A methionine in a helix of the target, an SCP-2 sterol transfer family protein from Pseudomonadota, sits where the heavy and light chains of an antibody Fv meet, and loops from both reach it. Around it lie more methionines, glycines that leave the backbone accessible, and a fringe of lysines.

Target sequence: MADLFSDEWMKGFMEEWNKEPELSDALAQINFNTVIAYGMDGDDQPLGMMVIENGKAISAGSYDGSTELNWDLRASPDSWNKWLKKGLGMMGLGMAYTSRKLKFNIGDYMAMIKDPRMASPFVKSFTVMGRVG

Starting design: VH: EVQLVQSGAEVKKPGSSVKVSCKASGGTNSGHAVSWVRQAPGQGLEWMGGIISIYGYTNYAQKFQGRVTITADESTSTAYMELSSLRSEDTAVYYCARGLSRFLPIFDSWGQGTLVTVSS VL: NFMLTQPHSVSESPGKTVTISCTRSSGNIDDDDVYWYQQRPGSAPTTVIYRNDERASGVPDRFSGSIDSSSNSASLTISGLKTEDEADYYCQSDDSSDEHWVFGGGTKLTVL

The predicted pose of the binder on its target:
Amino acid sequence: MADLFSDEWMKGFMEEWNKEPELSDALAQINFNTVIAYGMDGDDQPLGMMVIENGKAISAGSYDGSTELNWDLRASPDSWNKWLKKGLGMMGLGMAYTSRKLKFNIGDYMAMIKDPRMASPFVKSFTVMGRVG
Amino acid sequence: EVQLVQSGAEVKKPGSSVKVSCKASGGTNSGHAVSWVRQAPGQGLEWMGGIISIYGYTNYAQKFQGRVTITADESTSTAYMELSSLRSEDTAVYYCARGLSRFLPIFDSWGQGTLVTVSS
Amino acid sequence: NFMLTQPHSVSESPGKTVTISCTRSSGNIDDDDVYWYQQRPGSAPTTVIYRNDERASGVPDRFSGSIDSSSNSASLTISGLKTEDEADYYCQSDDSSDEHWVFGGGTKLTVL
Repeated sequence: MADLFSDEWMKGFMEEWNKEPELSDALAQINFNTVIAYGMDGDDQPLGMMVIENGKAISAGSYDGSTELNWDLRASPDSWNKWLKKGLGMMGLGMAYTSRKLKFNIGDYMAMIKDPRMASPFVKSFTVMGRVG
Repeated sequence: EVQLVQSGAEVKKPGSSVKVSCKASGGTNSGHAVSWVRQAPGQGLEWMGGIISIYGYTNYAQKFQGRVTITADESTSTAYMELSSLRSEDTAVYYCARGLSRFLPIFDSWGQGTLVTVSS
Repeated sequence: NFMLTQPHSVSESPGKTVTISCTRSSGNIDDDDVYWYQQRPGSAPTTVIYRNDERASGVPDRFSGSIDSSSNSASLTISGLKTEDEADYYCQSDDSSDEHWVFGGGTKLTVL
């Protein structure tokens, strides 16, 4: 099993992202392009990153230390492990954000959540993370 | 300032259903999580479930799964809770509650409560 | 799932201080935020404390919330008690993974 957010893990996540129509196809309908990174709360830099073009993940791996990010998501290892096992739903996302368990070091949570075309796929991505492995 | 106004008290027979309404006045429910919490006589508060209508997202407490249905009407800013197969232990005051901030499921505003009495 | 246990009742004289405890049965009290609600007889609850220690708007600063990791508990402290503080008080915590809200059993505060 690959370590969370490692190069190998991120490539597996890209594969699962592209298999999920509620994620990749849904974001393609709004021509969604972004660069997302994932990491641990308290670390200077994120651990993994993924590039999304027109809703599809086109590259994924370890964060290279320099690529400009649109999203940088941080949580504790315990929180990530909980969400990988149980998922994180729409209400759970709000709870996690409010309690600072999920931190957006880069990215505007409120702007994302206000748009259902972004919010629903974003929530789905946590379910997809649980498929990696 | 938003007020949550609930429908009036109901008396029901065992085995029937009840549907309680909760209307936002002076604002809108759009993007807010609206939850339902009940309180049996002399007892504490018990969360039943909630809805975020803009996403079509519902979640129910395990105890009520299969008996509770929560819906919303965005055009009237009204949420509904329907509890079926009523029993005497379902006698309680039913509250709706929601968060002050949109998209954050905290309980800032509470409706006045609706007494549902289940008796033969 | 976990439970939150509160004393059934507490009482104290006007001008004094009370502390209402809220003990979590499993998992850590630090894992999830704790909220406190006040409910006067015949009325709906109102929020007093958000996220462990943040007072709701309009709540006097004689109300305060705290967390004690060593006892796995949260506390609501009310100083300078007034007769209007007489009410039932509930703690509540949530679990983002299970999307579940847990309330304590409630504490009746009597101001004598």

Nothing here rests on a binding experiment, and every structure and outcome is computed. Residues are numbered sequentially along each chain. Binder residues are labelled heavy or light, and all others belong to the target, including that methionine, M91. Each variant is built on and compared with the working design, the best one so far.

## Variant 1: light S97D

Light S97, in CDR-L3, only grazes the target's K82, W83, K86 and G87. With aspartate in its place, predicted affinity is essentially unchanged, and the starting design remains the working design.

The new carboxylate lies against K82 and forms a salt bridge with it, while heavy Y55 loses its packing against I113. An exposed ion pair may repay little more than the cost of stripping water from its charges.

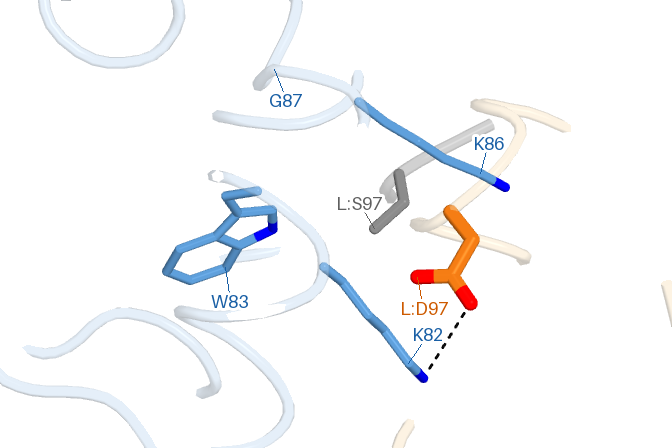
Light S97D near target K82, W83, K86 and G87, with the old side chain gray, the new one orange and target residues blue. In every panel, a dashed line is a polar contact in that particular model; the discussion ignores those that don't recur across predictions.

## Variant 2: light D98W

Light D98, next along the loop, forms a salt bridge with K86. Its mutation to tryptophan is computed to be unfavorable, so the aspartate stays.

The indole finds no lasting partner, and the salt bridge between light D32 and K101 also disappears. This lysine-rich edge seems to offer more to a carboxylate than to a bulky neutral ring.

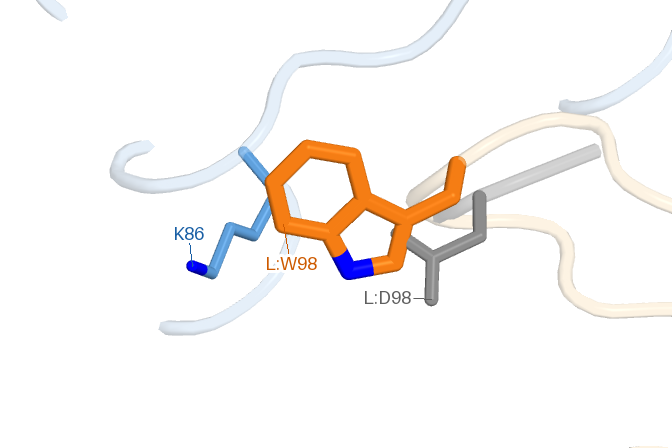
Light D98W with target K86.

## Variant 3: light S96E

Light S96 in CDR-L3 rests against G92, M95 and A96, and the mutation substitutes a longer, negatively charged glutamate. Predicted affinity increases, and this variant becomes the working design.

The glutamate forms salt bridges with K82 and K101, hydrogen bonds to W83, and lies along W83, L88, G92, M95 and K101. Neighboring light D95 also gains a salt bridge to K82. Reach and charge probably act together: the methylene groups cover nonpolar surface while delivering the carboxylate to the lysines and the tryptophan.

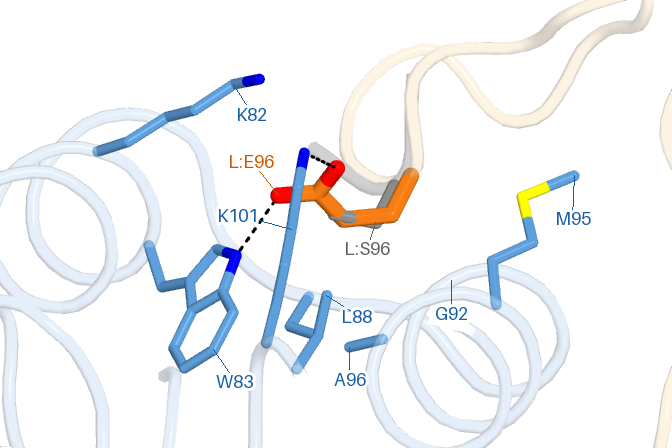
Light S96E among target K82, W83, L88, G92, M95, A96 and K101.

## Variant 4: heavy F103L

In CDR-H3, heavy F103 leans on I113 and K114. A leucine here performs about equally in silico and is not carried into the next variant.

Leucine keeps the contact with I113 but not K114, and heavy P105 comes away from G94. The position apparently does not require an aromatic ring.

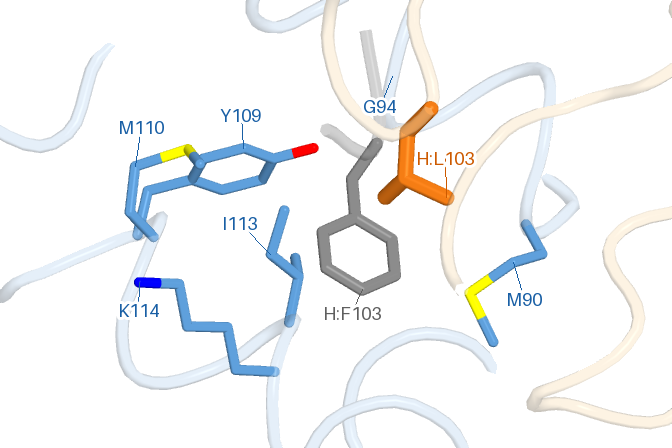
Heavy F103L with target M90, G94, Y109, M110, I113 and K114.

## Variant 5: heavy L104N

Heavy L104, also in CDR-H3, sits against Y97. Exchanging it for asparagine, similar in size but polar, brings a predicted gain, and the mutation joins light S96E in the working design.

The asparagine meets T98 instead of Y97 and hydrogen bonds to it, while heavy F103 picks up M110. A compact polar group may suit the surroundings of the threonine hydroxyl better than leucine does, although that does not establish the hydrogen bond itself as the cause.

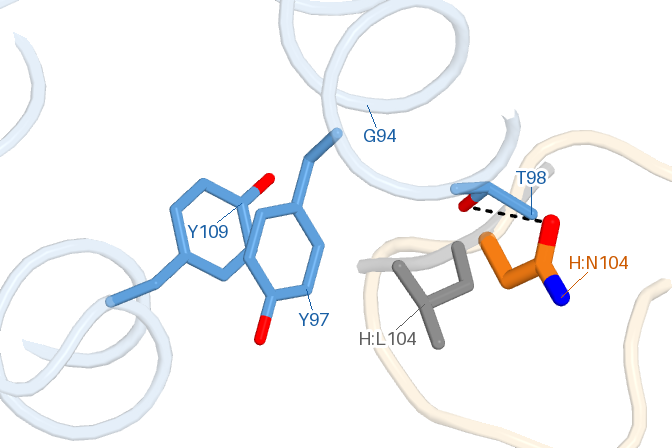
Heavy L104N beside target G94, Y97, T98 and Y109.

## Variant 6: light E99W and light W101Y

Two CDR-L3 residues change together. Light E99, which becomes tryptophan, covers G89, M91 and G92 and hydrogen bonds to the backbone of M91 and G92. Light W101, which becomes tyrosine, lies against M91 and M95. The result is a large predicted loss, and neither mutation is kept.

The variant cannot be placed reliably on the target, so there are no new contacts to read. Tryptophan cannot accept backbone hydrogen bonds as a carboxylate does, and tyrosine offers the methionines a smaller ring. Either change, or both, could be responsible.

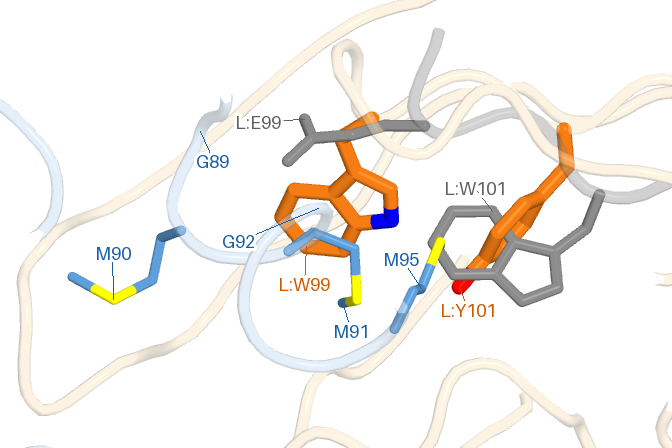
Light E99W and light W101Y with target G89, M90, M91, G92 and M95.

## Variant 7: heavy Y57F and light R51Y

Heavy Y57 in CDR-H2 spans G89, M90 and M91 and, in the working design, hydrogen bonds to the M90 backbone. Light R51 in CDR-L2 lies near the similarly charged R100. With phenylalanine replacing the first and tyrosine the second, the variant underperforms by a wide margin in silico and is set aside.

The modelled complex is too uncertain for its contacts to be interpreted. The lost hydroxyl may matter, or the arginine may have a role that outweighs its apparent repulsion, but the pair does not separate these possibilities.

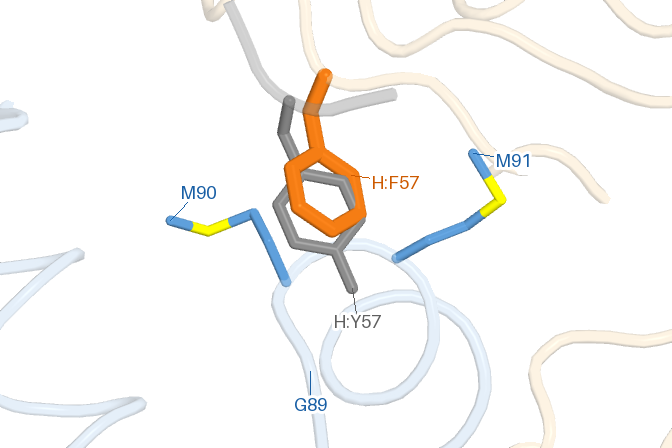
Heavy Y57F next to target G89, M90 and M91.

## Variant 8: light Y35A and light D95F

Light Y35 in CDR-L1, which just brushes T98, is cut back to alanine. Light D95 in CDR-L3, salt-bridged to K82, becomes phenylalanine. Predicted affinity decreases sharply, leaving the working design as it is.

The alanine has no persistent contact, and the phenylalanine gives up the salt bridge for glancing contact with K86 and M95. Light E96 also stops packing against W83. Disruption of this acidic stretch is a plausible cause, as is the loss of a tyrosine that may support nearby loops.

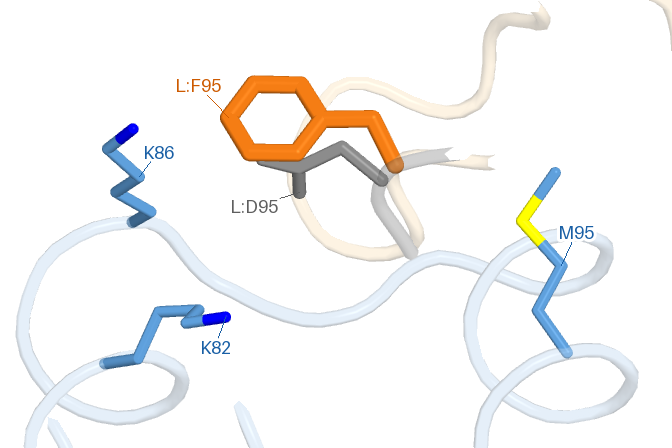
Light D95F with target K82, K86 and M95.

## Variant 9: light Y35V and light R51N

Here light Y35, at the edge of T98, becomes valine, and light R51, near R100, becomes asparagine. The combination is computed to be strongly unfavorable and is dropped.

Neither new side chain engages the target steadily. Heavy Y57 loses G89 and heavy F103 loses M110, while heavy P105 gains T98. The sparse direct contacts of the original residues do not explain so large an effect. One or both may help position the binding loops, which would fit variants 7 and 8, but neither is changed alone.

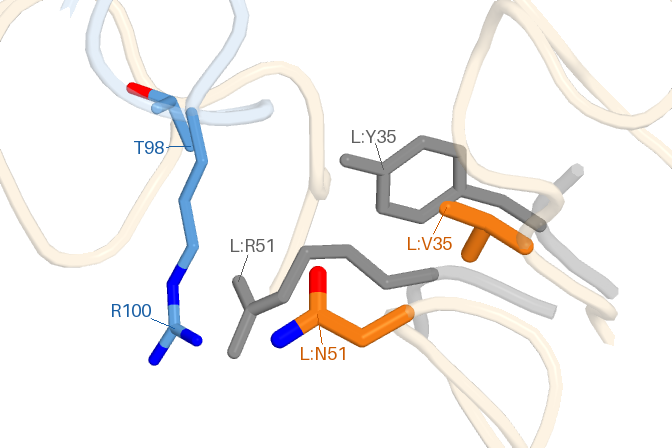
Light R51N and light Y35V near target T98 and R100.

## Variant 10: heavy F103L and heavy N104D

Heavy F103 now touches M110, I113 and K114, and heavy N104 hydrogen bonds to T98. Changing them to leucine and aspartate gives a variant that outperforms the working design in silico, and both mutations are carried forward.

The leucine settles against M90 and I113, whereas the aspartate only skims T98. Nearby, heavy R102 gains contact with I113 and no longer holds its charge close to K114. Heavy P105 reaches T98, and light E96 reaches A96. The benefit may come from a rearranged CDR-H3, with the new negative charge perhaps offsetting heavy R102.

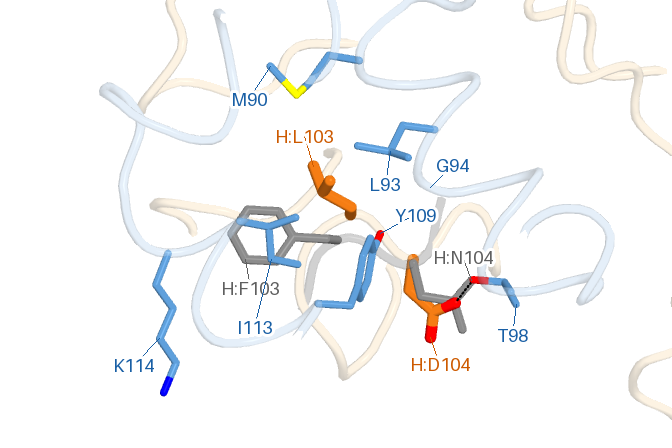
Heavy F103L and heavy N104D with target M90, L93, G94, T98, Y109, I113 and K114.

## Variant 11: heavy D104N

This mutation returns heavy D104, with its faint contact to T98, to asparagine while leaving heavy L103 in place. Predicted affinity decreases, so the working design keeps aspartate.

The asparagine regains the hydrogen bond to T98 and touches G94 and M95, but heavy P105 loses G94 and T98, and heavy Y57 loses G89. This comparison isolates the aspartate: beside heavy L103, it is preferred despite touching less of the target. Its advantage probably lies in charge or loop shape.

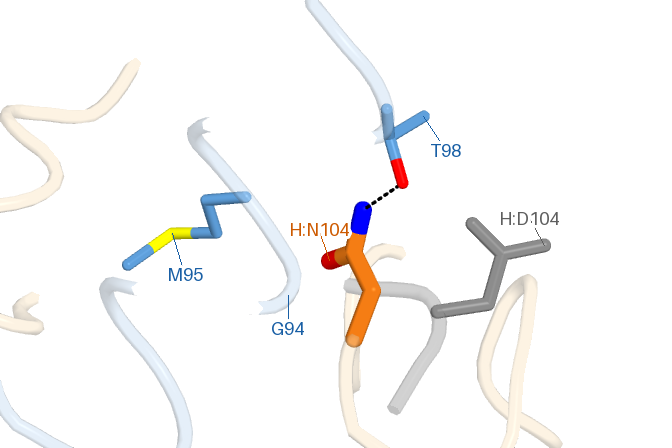
Heavy D104N beside target G94, M95 and T98.

## Variant 12: light W101L

Light W101 lays its indole against M91 and M95. Substituting leucine produces a predicted loss, and the tryptophan is retained.

Leucine loses M91 and scarcely reaches M95. CDR-H3 contacts also shift, with heavy D104 taking over G94 and T98 from heavy P105. Methionine interacts well with aromatic faces, so a broad ring likely supplies something that a smaller hydrophobic group cannot.

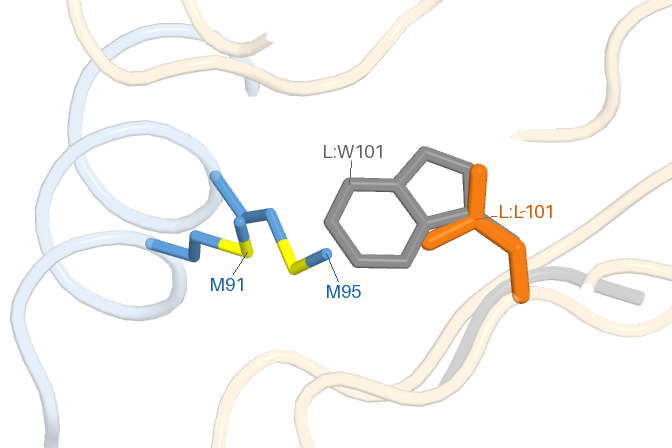
Light W101L with target M91 and M95.

## Variant 13: heavy N29I

Heavy N29 in CDR-H1 has no regular partner on the target. The isoleucine variant underperforms in silico and is not adopted.

Isoleucine makes no stable contact either, and the only contact change is an added hydrogen bond from light E99 to the M90 backbone. The contacts do not account for the result, though a branched hydrophobic residue might disturb the loop's conformation.

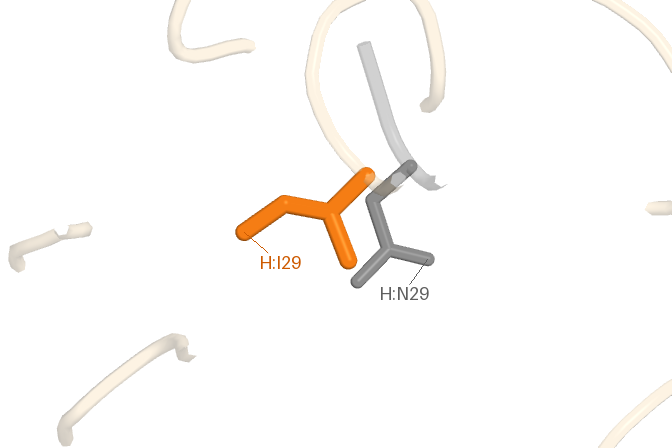
Heavy N29I, with no target residue near enough to be drawn.

## Variant 14: heavy T28S

Adjacent heavy T28 also stands clear of the target, and serine removes its methyl group. The mutation is computed to be about neutral, and threonine stays.

Serine likewise stays out of contact, so the methyl group seems dispensable. The light E99 hydrogen bond to M90 appears here too, again without a predicted gain.

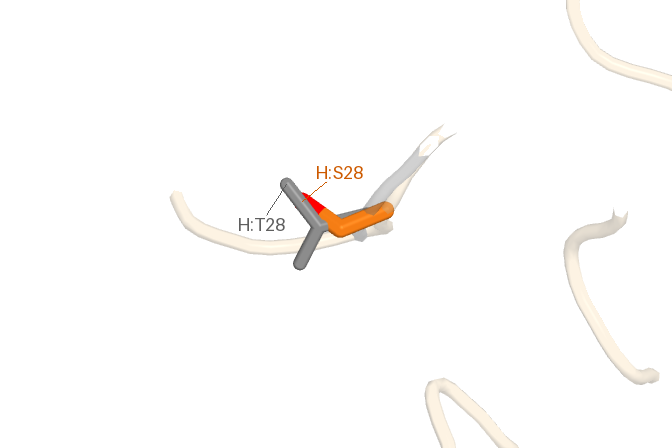
Heavy T28S, with no target residue within drawing distance.

## Variant 15: heavy P105V

Heavy P105 in CDR-H3 fits against G94, M95 and T98 on the target helix. With valine there, predicted affinity decreases, and the proline is kept.

Valine holds G94 and M95 but misses T98. Besides providing that contact, the proline ring restricts the backbone, which may hold the loop in a shape that matches the helix.

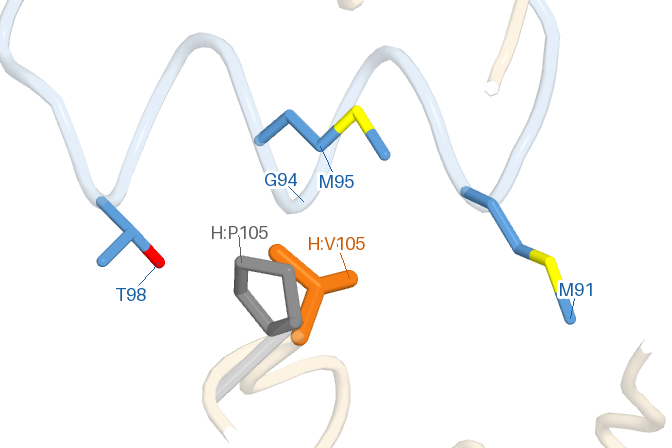
Heavy P105V against target M91, G94, M95 and T98.

## Variant 16: heavy I54L and heavy S101D

Heavy I54 in CDR-H2, which touches P116, becomes leucine. Heavy S101 in CDR-H3, which has no consistent target contact, becomes aspartate. Predicted affinity stays about level, and neither mutation is taken up.

Leucine preserves the P116 contact, and the aspartate makes only a marginal approach to M110. Both changes may simply be tolerated, although opposing effects could also cancel.

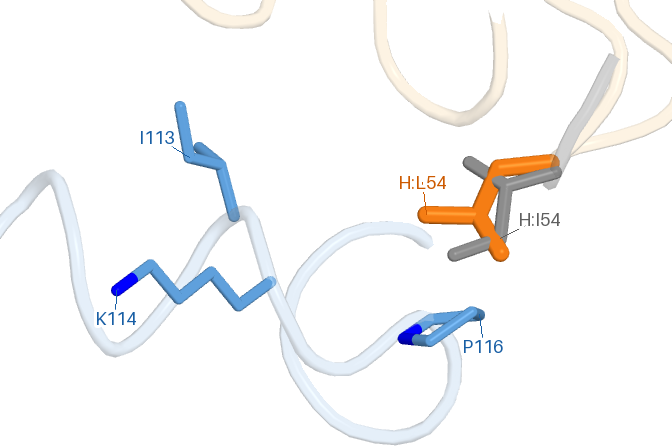
Heavy I54L near target I113, K114 and P116.

## The final design

The best design overall is variant 10, which carries light S96E, heavy F103L and heavy L104D relative to the start. Its predicted affinity is far higher than that of the starting design, and its interface is modelled with confidence.

Final design: VH: EVQLVQSGAEVKKPGSSVKVSCKASGGTNSGHAVSWVRQAPGQGLEWMGGIISIYGYTNYAQKFQGRVTITADESTSTAYMELSSLRSEDTAVYYCARGLSRLDPIFDSWGQGTLVTVSS VL: NFMLTQPHSVSESPGKTVTISCTRSSGNIDDDDVYWYQQRPGSAPTTVIYRNDERASGVPDRFSGSIDSSSNSASLTISGLKTEDEADYYCQSDDESDEHWVFGGGTKLTVL

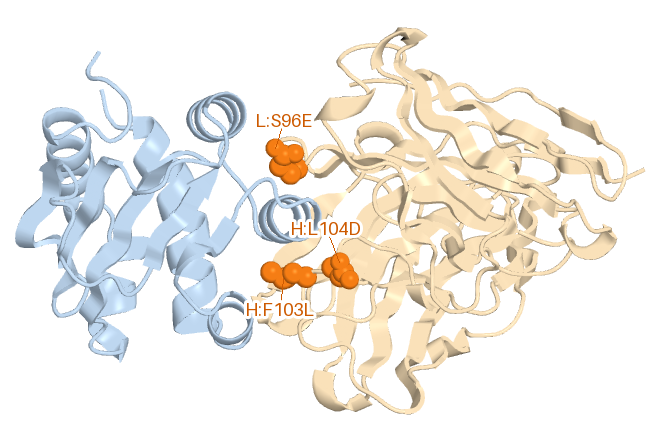
The whole final complex, with the target pale blue, the binder pale orange and the side chains that differ from the start as orange spheres.

## What this target wants from a binder

The predictions favor acidic side chains facing the target's K82, K86 and K101. The clearest case is glutamate at light 96, which reaches K82, K101 and W83, supported by light D32, light D95 and light D98. Placement matters: another aspartate at light 97 brings no predicted gain, and replacing light D98 with tryptophan brings a predicted loss.

Over M90, M91 and M95, the models favor broad aromatic and nonpolar surfaces, particularly tryptophan at light 101, alongside heavy I52, heavy Y55 and heavy Y57. Light E99 adds hydrogen bonds to the backbone there. In CDR-H3, heavy 103 accepts leucine or phenylalanine. Heavy 104 does best with a small polar residue, preferably aspartate when beside leucine, and heavy 105 prefers proline to valine.

The predictions argue against shrinking light W101 or placing isoleucine at heavy 29. The largest predicted losses come from paired mutations involving light E99, light W101, light D95, light Y35, light R51 and heavy Y57. Their individual shares are unresolved, so all are safest left in place, even those that hardly contact the target.